The target is a bacterial gamma-butyrobetaine hydroxylase-like N-terminal domain-containing protein.

Target sequence, whose residues take no prefix: MSPQKLEIENSDTLKITWNDNSVDKIKLVDLRKNCPCAICSSQEPGSDEMIVRRYIDSQVQVASISPVGQYAINIIWKDGHNTGIYEYDYLKELAGKFKVN

Starting antibody Fv, with heavy (H:) and light (L:) chains each numbered sequentially: VH: EVQLVESGGGLVQPGGSLRLSCAASGFTSSNFNLHWVRQAPGKGLEWVASINSKFDIKYYADSVKGRFTISADTSKNTAYLQMNSLRAEDTAVYYCARESDDDPTDTALPYWGQGTLVTVSS VL: DIQMTQSPSSLSASVGDRVTITCRASQSISDFLAWYQQKPGKAPKLLIYSATSLQSGVPSRFSGSRSGTDFTLTISSLQPEDFATYYCQQTLDPPYTFGEGTKVEIK

Modelled complex:
């Protein structure tokens, strides 16, 4: 399953229209928090004790999106972070985990 | 050998329309990131629009929003710039330029066509 | 929109001179900056991408550097074929704006 169209809604949401015409939406902050790059994935998120991560606007705003092969996208964020490669299966997983109406 | 060739330029009256084409050959990917950049006579470069052909993601300069439409036909390796409501200040050489296929995280433009002249004059 | 302020607008130099051209971004663009050379009647030619990386086939006398939002193109020893107009472009956030250009002329 691959995306046929990608749109940014309300400056905070990625809308994915898949090739079967189904639609998923993912908040940009959830995409950034779950960036799969080696640096981001090596950090241990979500300890309840004393670890608070706050994102500034440029870290959760998209500058551009490019295809990677036929299986993924790369997101360039407005803070310049560009190392995350989001496989289509992973995007589908995130959309299910972080459902947006 | 990679090549970009623009066509469709010409003389048009204010308020008229033109469609520019950018045909690509020699590239290995059917997906492309293509930009239109223009240069008025004796002036600098002005970025106009870009498209990611895979996801139909489009961006426009404010000076052309609502008047110009970028599009792509990946089966023909061709991008288009539909220019409506043309004004005298749109007179320029229009270049198409393409990002590298090898680095999807770099939006610099290693590949350029030779340009096509658009003249908007009454 | 990100504004690119390029200076000088023109300069005169002799063959063999060291030439520097600067470009300032109105906000942080990380290393997302490209430099182009353009000769009259020709399309621009990419020289430097990602602020400091030399494009394939470009002579090593060209180099780029960054300090914060200030970017510099340096030609270490100007050659006769280097008389041209040079442009910077921010490549982070659309619209991908260019600087106004710097014309390098024979002194």
């Amino acid at each position: 399953m691959s995306p046929q169209k990608l749109e940014i809604e309300n400056s905070d949401t990625l809308k994915i229209t898949w090739n079967d015409n189904s639609v998923d939406k993912i908040k940009l902050v959830d995409l950034r928090k779950n960036c799969p790059c080696a640096i981001c994935s090596s950090q241990e998120p979500g300890s309840d004790e004393m670890i608070v991560r706050r994102y500034i606007d440029s870290q959760v705003q998209v500058a551009s999106i490019s295809p990677v092969g036929q299986y993924a996208i790369n997101i360039i964020w407005k803070d310049g972070h560009n190392t995350g490669i989001y496989e289509y299966d992973y995007l589908k997983e995130l959309a299910g985990k972080f459902k947006v109406n | 050998e990679v090549q970009l060739v623009e066509s469709g330029g010409g003389l048009v009256q204010p308020g008229g329309s033109l469609r520019l084409s950018c045909a690509a050959s020699g590239f290995t990917s059917s997906n492309f990131n293509l930009h239109w950049v223009r240069q008025a006579p004796g002036k600098g470069l002005e970025w106009v629009a870009s498209i990611n052909s895979k996801f139909d993601i489009k961006y426009y300069a404010d000076s052309v929003k609502g008047r110009f439409t970028i599009s792509a036909d990946t089966s023909k390796n061709t991008a288009y710039l539909q220019m409506n409501s043309l004004r005298a200040e749109d007179t320029a050489v229009y270049y198409c330029a393409r990002e590298s296929d090898d680095d999807p995280t770099d939006t610099a433009l290693p590949y350029w066509g030779q340009g096509t002249l658009v003249t908007v004059s009454s | 929109d990100i504004q690119m302020t390029q200076s000088p607008s023109s300069l005169s130099a002799s063959v063999g001179d060291r030439v520097t051209i600067t470009c300032r971004a109105s906000q942080s663009i990380s290393d997302f900056l490209a430099w182009y050379q353009q000769k009259p009647g020709k399309a621009p030619k990419l020289l430097i991408y990602s602020a400091t990386s030399l494009q394939s086939g470009v002579p090593s006398r060209f180099s780029g550097s960054r300090s914060g939002t200030d970017f510099t193109l340096t030609i270490s020893s100007l050659q006769p074929e280097d008389f041209a107009t040079y442009y910077c472009q921010q490549t982070l956030d659309p619209p991908y704006t260019f600087g106004e250009g710097t014309k390098v002329e024979i002194k």

Every structure and outcome here is a computed prediction, and no affinity has been measured.

Q: With the starting design as the reference, what do H:N52→E and H:Y59→R, both in CDR-H2, do?

A: The predicted effect is negative, so the reference stays. H:N52 grazes the target's I65, S66 and P67, and H:Y59 hydrogen-bonds to the backbone of A63. Both neutral side chains become charged, but the candidate has no reliable pose to show where those charges go.

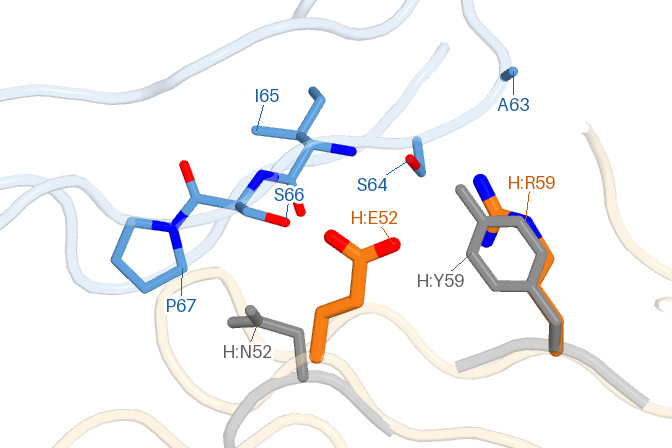
H:N52→E and H:Y59→R are overlaid on the reference pose beside target residues A63 to P67, with old side chains gray, new ones orange and the target blue. The close-ups each come from a single predicted structure, whose polar contacts are dashed; the description keeps to bonds found in a majority of the models.

Q: What if H:Y59→R comes with H:E99→Q in CDR-H3?

A: This pair is predicted to be advantageous, and both edits enter the reference. H:R59 keeps the hydrogen bond to the A63 backbone, a natural role for a good donor like arginine. H:Q99 removes a negative charge, though neither it nor the glutamate touches the target consistently. These contacts leave the gain unexplained, and neither edit can claim it alone.

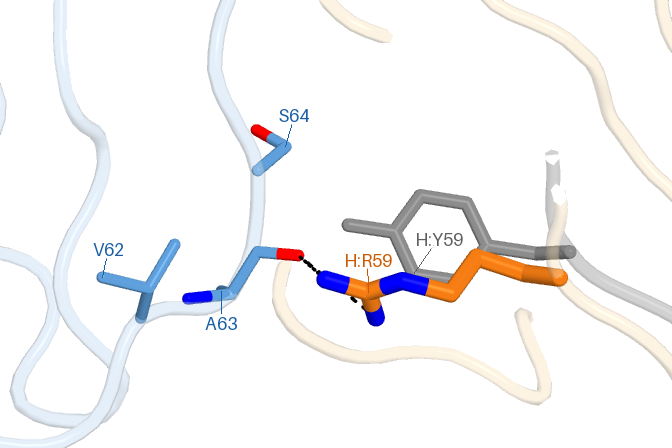
H:Y59→R is shown beside the target's V62, A63 and S64.

Q: How does the new reference respond to H:F55→Y in CDR-H2 and H:T105→L in CDR-H3?

A: The predicted effect is strongly negative, and neither edit is kept. H:F55 nestles among the nonpolar P3, L6, I65, P67 and I73, with a backbone-to-backbone hydrogen bond to L6, while H:T105 rests on N82. The candidate cannot be placed with confidence. A hydroxyl may be costly to bury in that greasy patch, or leucine may suit the polar N82 poorly.

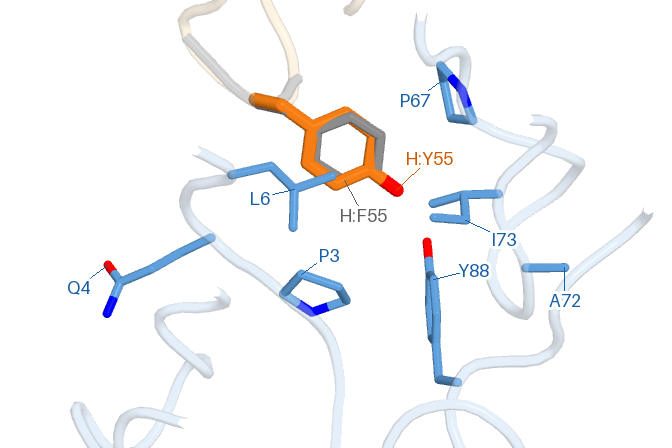
H:F55→Y is overlaid on the reference pose near the target's P3, L6, P67, I73 and Y88.

Q: What about H:T105→P together with L:L92→V in CDR-L3?

A: The combination is predicted to be very damaging and is dropped. In the reference, H:T105 meets N82, and L:L92 brushes A63, I76, W77, K78 and G80. The new contacts are uncertain. Proline restricts the backbone and might reshape CDR-H3, while valine has less reach than leucine.

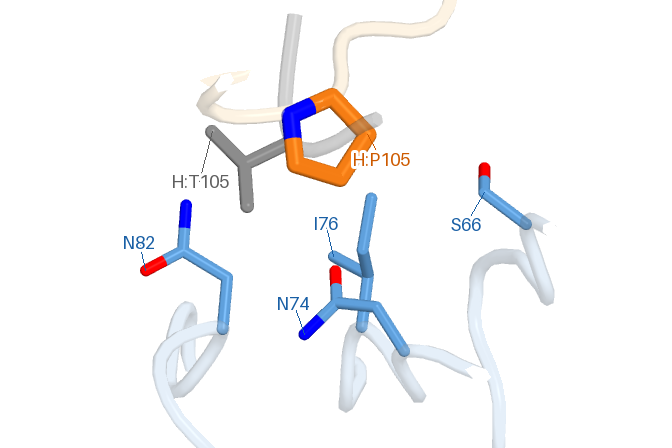
H:T105→P appears with the target's S66, N74, I76 and N82.

Q: Suppose H:F55→L is paired with L:Y96→K in CDR-L3. What follows?

A: The reference holds, because the predicted effect is negative. Leucine is still hydrophobic, but may fill the patch around L6 and I73 less fully than a ring. Lysine brings a charge where L:Y96 lightly touches A63 and S64. No dependable pose emerges, and either edit could be responsible.

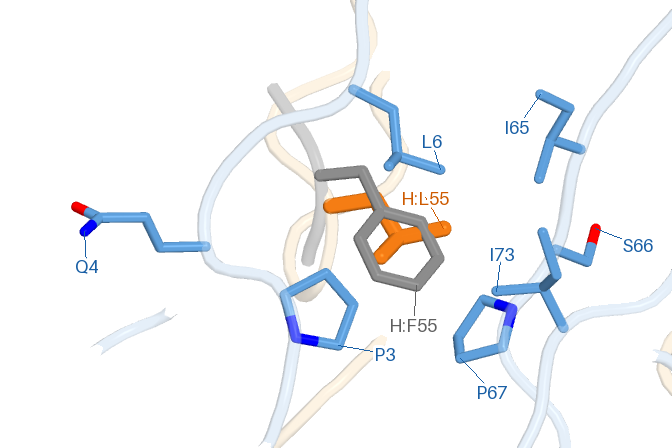
H:F55→L is drawn among the target's P3, L6, I65, P67 and I73.

Q: How do H:N52→R and H:R59→H fare within CDR-H2?

A: They are predicted to be highly damaging and are set aside. Arginine may crowd the spot where the small H:N52 skims I65 to P67. Histidine may fall short of the A63 backbone that H:R59 reaches. Both ideas are inferences, since the candidate's placement is unresolved.

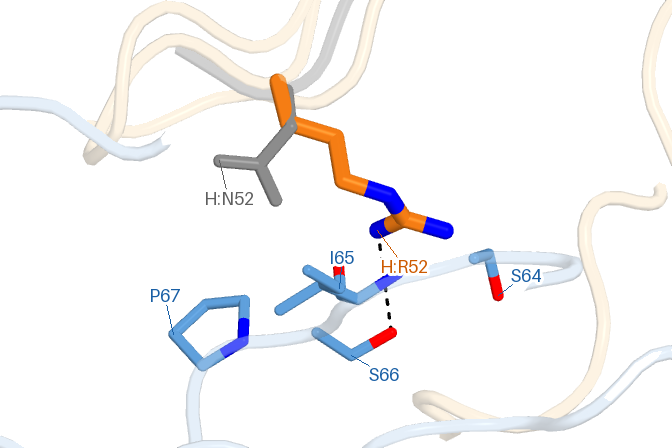
H:N52→R is shown alongside target residues S64 to P67.

Q: What happens with the neighbouring CDR-H2 edits H:F55→S and H:D56→G?

A: A large negative effect is predicted, leaving the reference unchanged. Serine offers little to replace the ring's packing against P3, L6 and P67. H:D56 only grazes K5, but glycine removes its charge and may loosen the loop. No trustworthy pose is available to check either explanation.

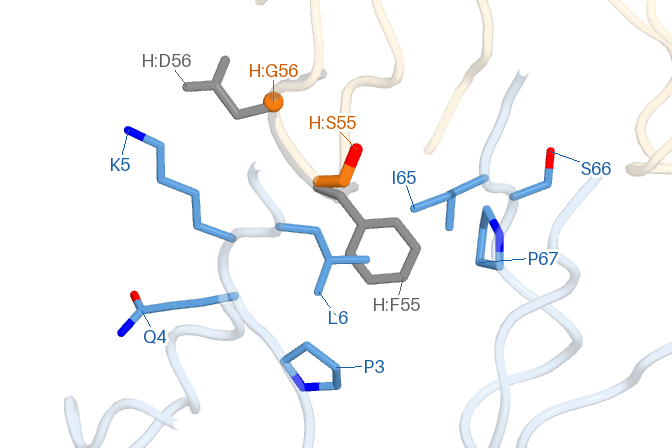
H:F55→S and H:D56→G are superimposed on the reference pose near the target's P3, K5, L6 and P67.

Q: What do two tyrosines do, H:N52→Y in CDR-H2 and H:P104→Y in CDR-H3?

A: They are predicted to be severely damaging, and neither is retained. H:P104 lies against V68 and hydrogen-bonds through its backbone to S66, which H:N52 also approaches. The candidate's contacts cannot be assigned. Two large rings might overcrowd this strand, and CDR-H3 might miss proline's rigidity.

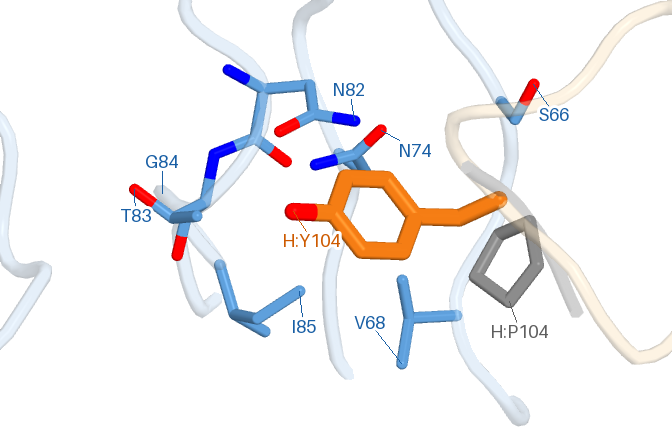
H:P104→Y is laid onto the reference pose near the target's S66, V68, N74 and N82.

Q: And if H:F55→L is combined with L:L92→E?

A: The predicted effect is strongly negative, so the candidate is discarded. It has no settled pose. The hydrophobic patch again loses its aromatic partner, and glutamate replaces a leucine at the fringe of I76, W77 and K78. A nearby lysine does not guarantee a salt bridge, and partly burying an acid could carry a cost.

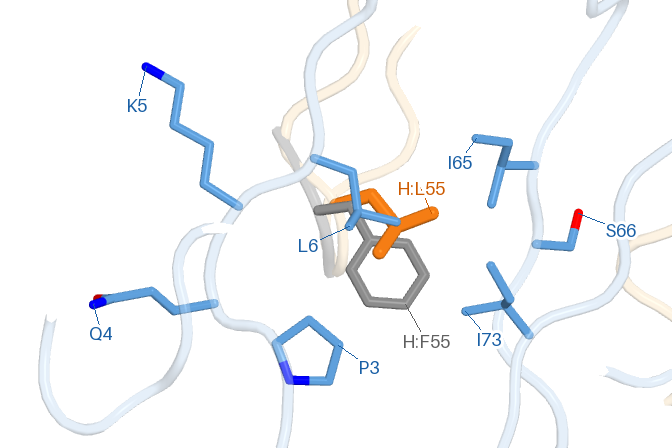
H:F55→L is overlaid on the reference pose beside the target's P3, L6, I65 and I73.

Q: Where do H:F55→E and H:P104→Y lead?

A: Together they are predicted to be damaging, and the reference stands. The antibody adopts a different pose, in which H:E55 has no lasting target contact, consistent with a charge being unwelcome in the nonpolar patch. H:Y104 leans on I8, whereas the proline engages S66 and V68. A new contact need not make up for the old arrangement.

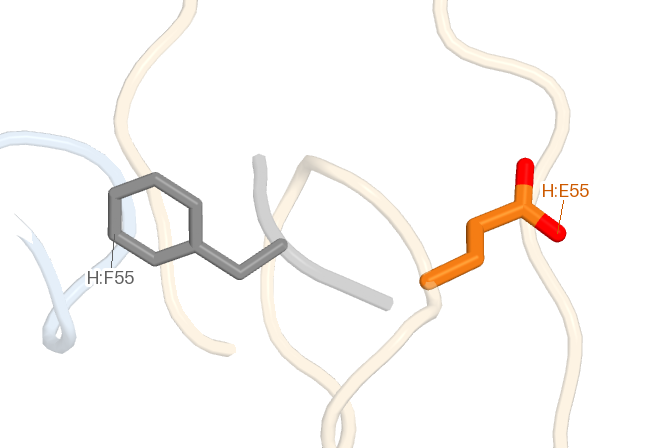
H:F55→E is shown with the reference binder laid onto the new pose, with no target residue close enough to draw.

Q: How does CDR-H3 take H:T105→Y and H:T107→A?

A: The predicted effect is sharply negative, and both threonines stay. H:T105 sits against N82, while H:T107 makes glancing contact with S64 and I76. One edit adds bulk and the other removes it, and both give up a branched side chain that may shape the loop. Without a reliable pose, the cause remains open.

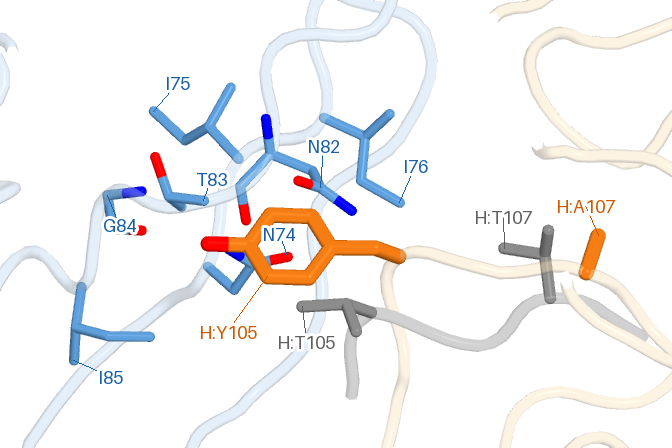
H:T105→Y and H:T107→A are placed on the reference pose near the target's N74, I76 and N82.

Q: What comes of H:I57→Y in CDR-H2 with L:D93→Y in CDR-L3?

A: This pairing is predicted to be very damaging and goes no further. L:D93 lies against K78 and forms a salt bridge that neutral tyrosine cannot reproduce. H:I57 only brushes L6 and I65, where a ring may fit awkwardly. Losing the charge pair is a plausible cause, though the new geometry is uncertain.

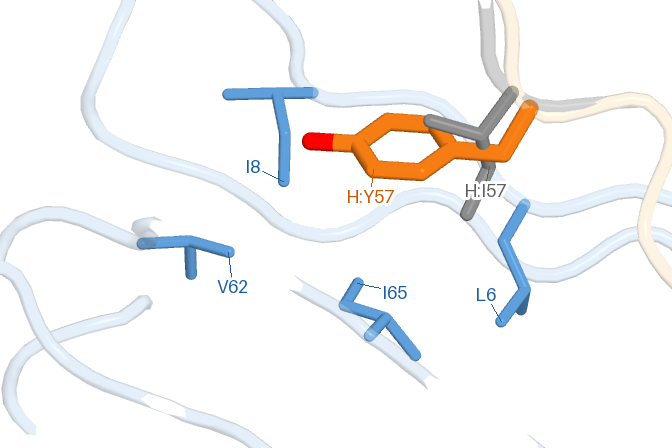
H:I57→Y appears beside the target's L6, I8, V62 and I65.

Q: What is the effect of H:F55→V plus H:P104→A?

A: It is predicted to be strongly negative, and the reference is retained. Both side chains stay nonpolar but shrink, offering less surface to the L6 patch and to V68, respectively. The model finds no convincing placement. Size and shape may matter here as well as hydrophobicity.

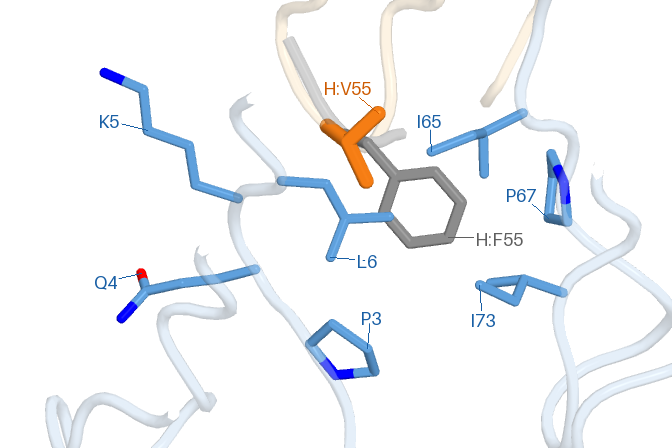
H:F55→V is superimposed on the reference pose among the target's P3, L6, I65, P67 and I73.

Q: How does H:F55→V do alongside L:F32→R in CDR-L1?

A: These edits are predicted to be highly damaging, so both phenylalanines remain. L:F32 covers I76, G80 and N82, a separate surface from the one under H:F55. Replacing both rings, one with a short side chain and one with a flexible charged one, probably weakens both packing sites, although the resulting contacts are unknown.

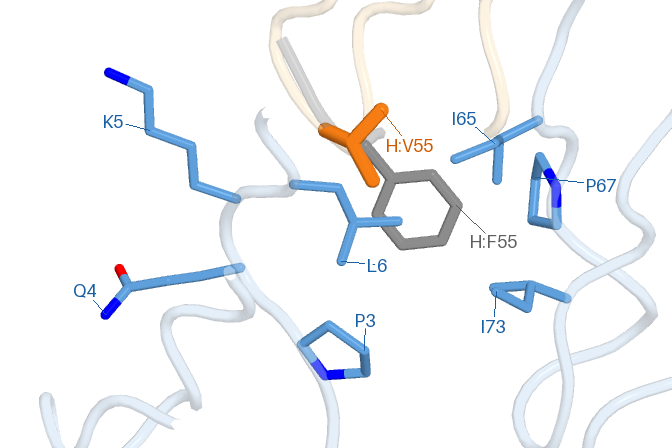
H:F55→V is laid onto the reference pose near target residues P3 to L6, P67 and I73.

Q: Take H:D56→T with H:P104→L. How do they compare with the reference?

A: Their predicted effect is heavily negative, and they are left behind. Threonine removes the acid near K5. Leucine could in principle pack against V68, but it lacks the proline ring that may hold the loop beside S66. With no firm pose, the two costs cannot be weighed.

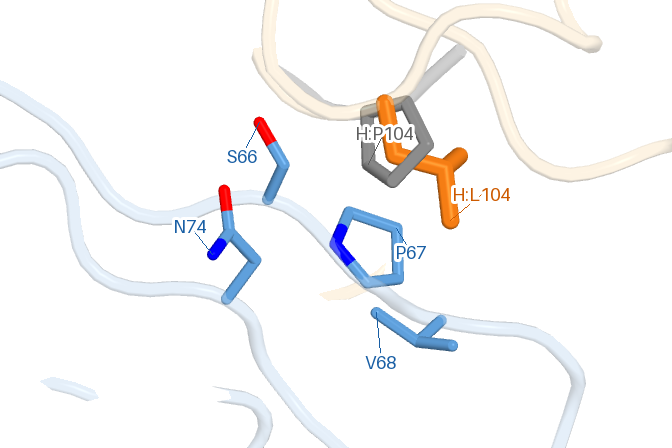
H:P104→L is drawn with the target's S66, P67, V68 and N74.

Q: What about H:T107→V in CDR-H3 and L:S30→R in CDR-L1?

A: The pair is predicted to be severely damaging and is not adopted. Valine swaps a hydroxyl for a methyl near S64 and I76, and arginine adds bulk and charge where L:S30 skims G80. The candidate has no clear placement, and such faint original contacts do not explain so large a loss.

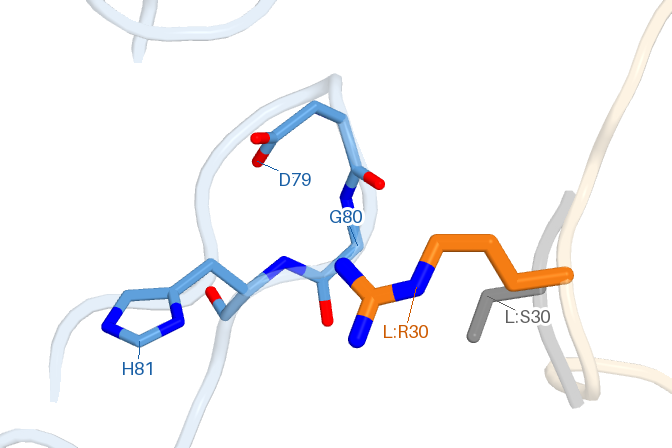
L:S30→R is overlaid on the reference pose beside the target's D79, G80 and H81.

Q: What do H:R59→K and L:S30→Q bring?

A: They bring a strongly negative predicted effect, so the reference is unchanged. Lysine keeps the charge but lacks arginine's broad array of donors, and may miss the A63 backbone. Glutamine needs more room than serine beside G80. The pose is too uncertain to confirm either idea.

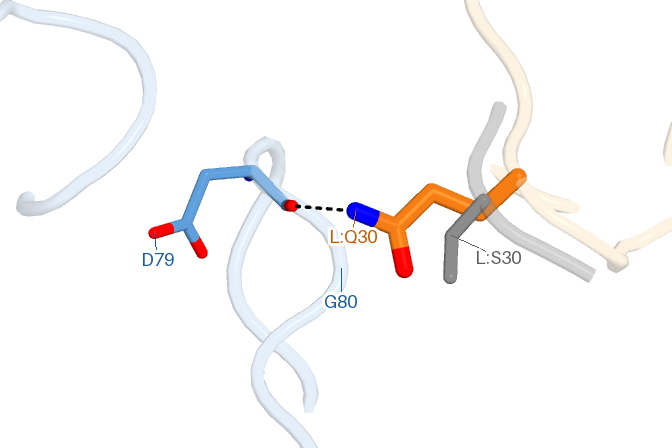
L:S30→Q is shown next to the target's D79 and G80.

Q: What happens when H:N52→E is joined by L:Y96→R?

A: The pair is predicted to be highly advantageous, and this candidate becomes the reference. H:E52 now presses against P67, which asparagine only grazes. L:R96 brushes S64, where tyrosine brushes both A63 and S64. Elsewhere, H:P104 gains packing against N74 but loses its hydrogen bond to S66, and H:F55 gives up its packing against I65.

Glutamate's extra length may help it reach P67, yet the same edit belongs to a candidate with a negative predicted effect, which lacks H:Q99 and L:R96. Its value may depend on those residues, or L:R96 may supply the gain. The contacts alone do not account for its size.

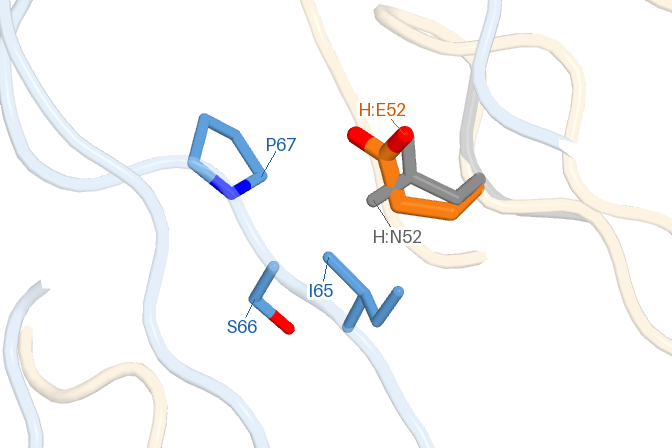
H:N52→E appears beside the target's I65, S66 and P67.

The best design overall carries H:N52→E, H:Y59→R, H:E99→Q and L:Y96→R. Their combined predicted effect is strongly positive relative to the start, and the interface is modelled with moderate confidence.

Final sequence: VH: EVQLVESGGGLVQPGGSLRLSCAASGFTSSNFNLHWVRQAPGKGLEWVASIESKFDIKRYADSVKGRFTISADTSKNTAYLQMNSLRAEDTAVYYCARQSDDDPTDTALPYWGQGTLVTVSS VL: DIQMTQSPSSLSASVGDRVTITCRASQSISDFLAWYQQKPGKAPKLLIYSATSLQSGVPSRFSGSRSGTDFTLTISSLQPEDFATYYCQQTLDPPRTFGEGTKVEIK

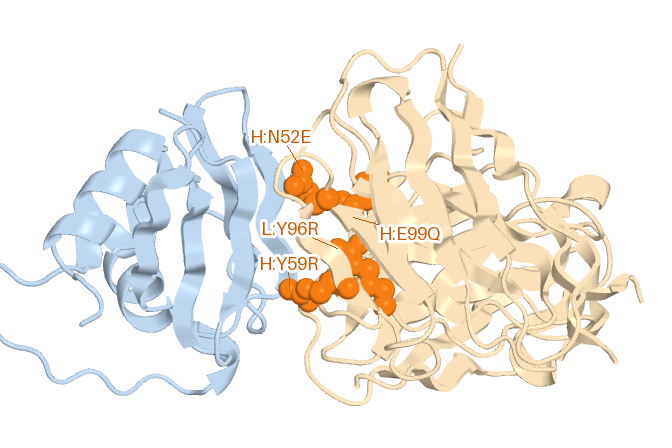
The whole final complex is shown with the target pale blue, the binder pale orange and side chains that differ from the start as orange spheres.

What does this target want from a binder? The predictions favor two phenylalanines: H:F55 against P3, L6, P67, I73 and Y88, with its backbone bonded to L6, and L:F32 over I76, G80 and N82. Compact side chains complete the packing, with H:I57 on L6 and I65, H:P104 on V68 and N74, and H:T105 on N82. The acids H:D56 and L:D93 form salt bridges with K5 and K78, respectively, while H:R59 hydrogen-bonds to the A63 backbone. H:E52 against P67 is favored in the company of L:R96 and H:Q99.

The predictions disfavor every candidate that replaces H:F55, H:P104 or H:T105, and those that put arginine or tyrosine in place of H:N52 or shorten H:R59 to lysine or histidine. Since the edits come in pairs, these warnings apply most surely to the combinations tried. The favored pattern preserves the hydrophobic packing and salt bridges while adjusting the polar residues around them.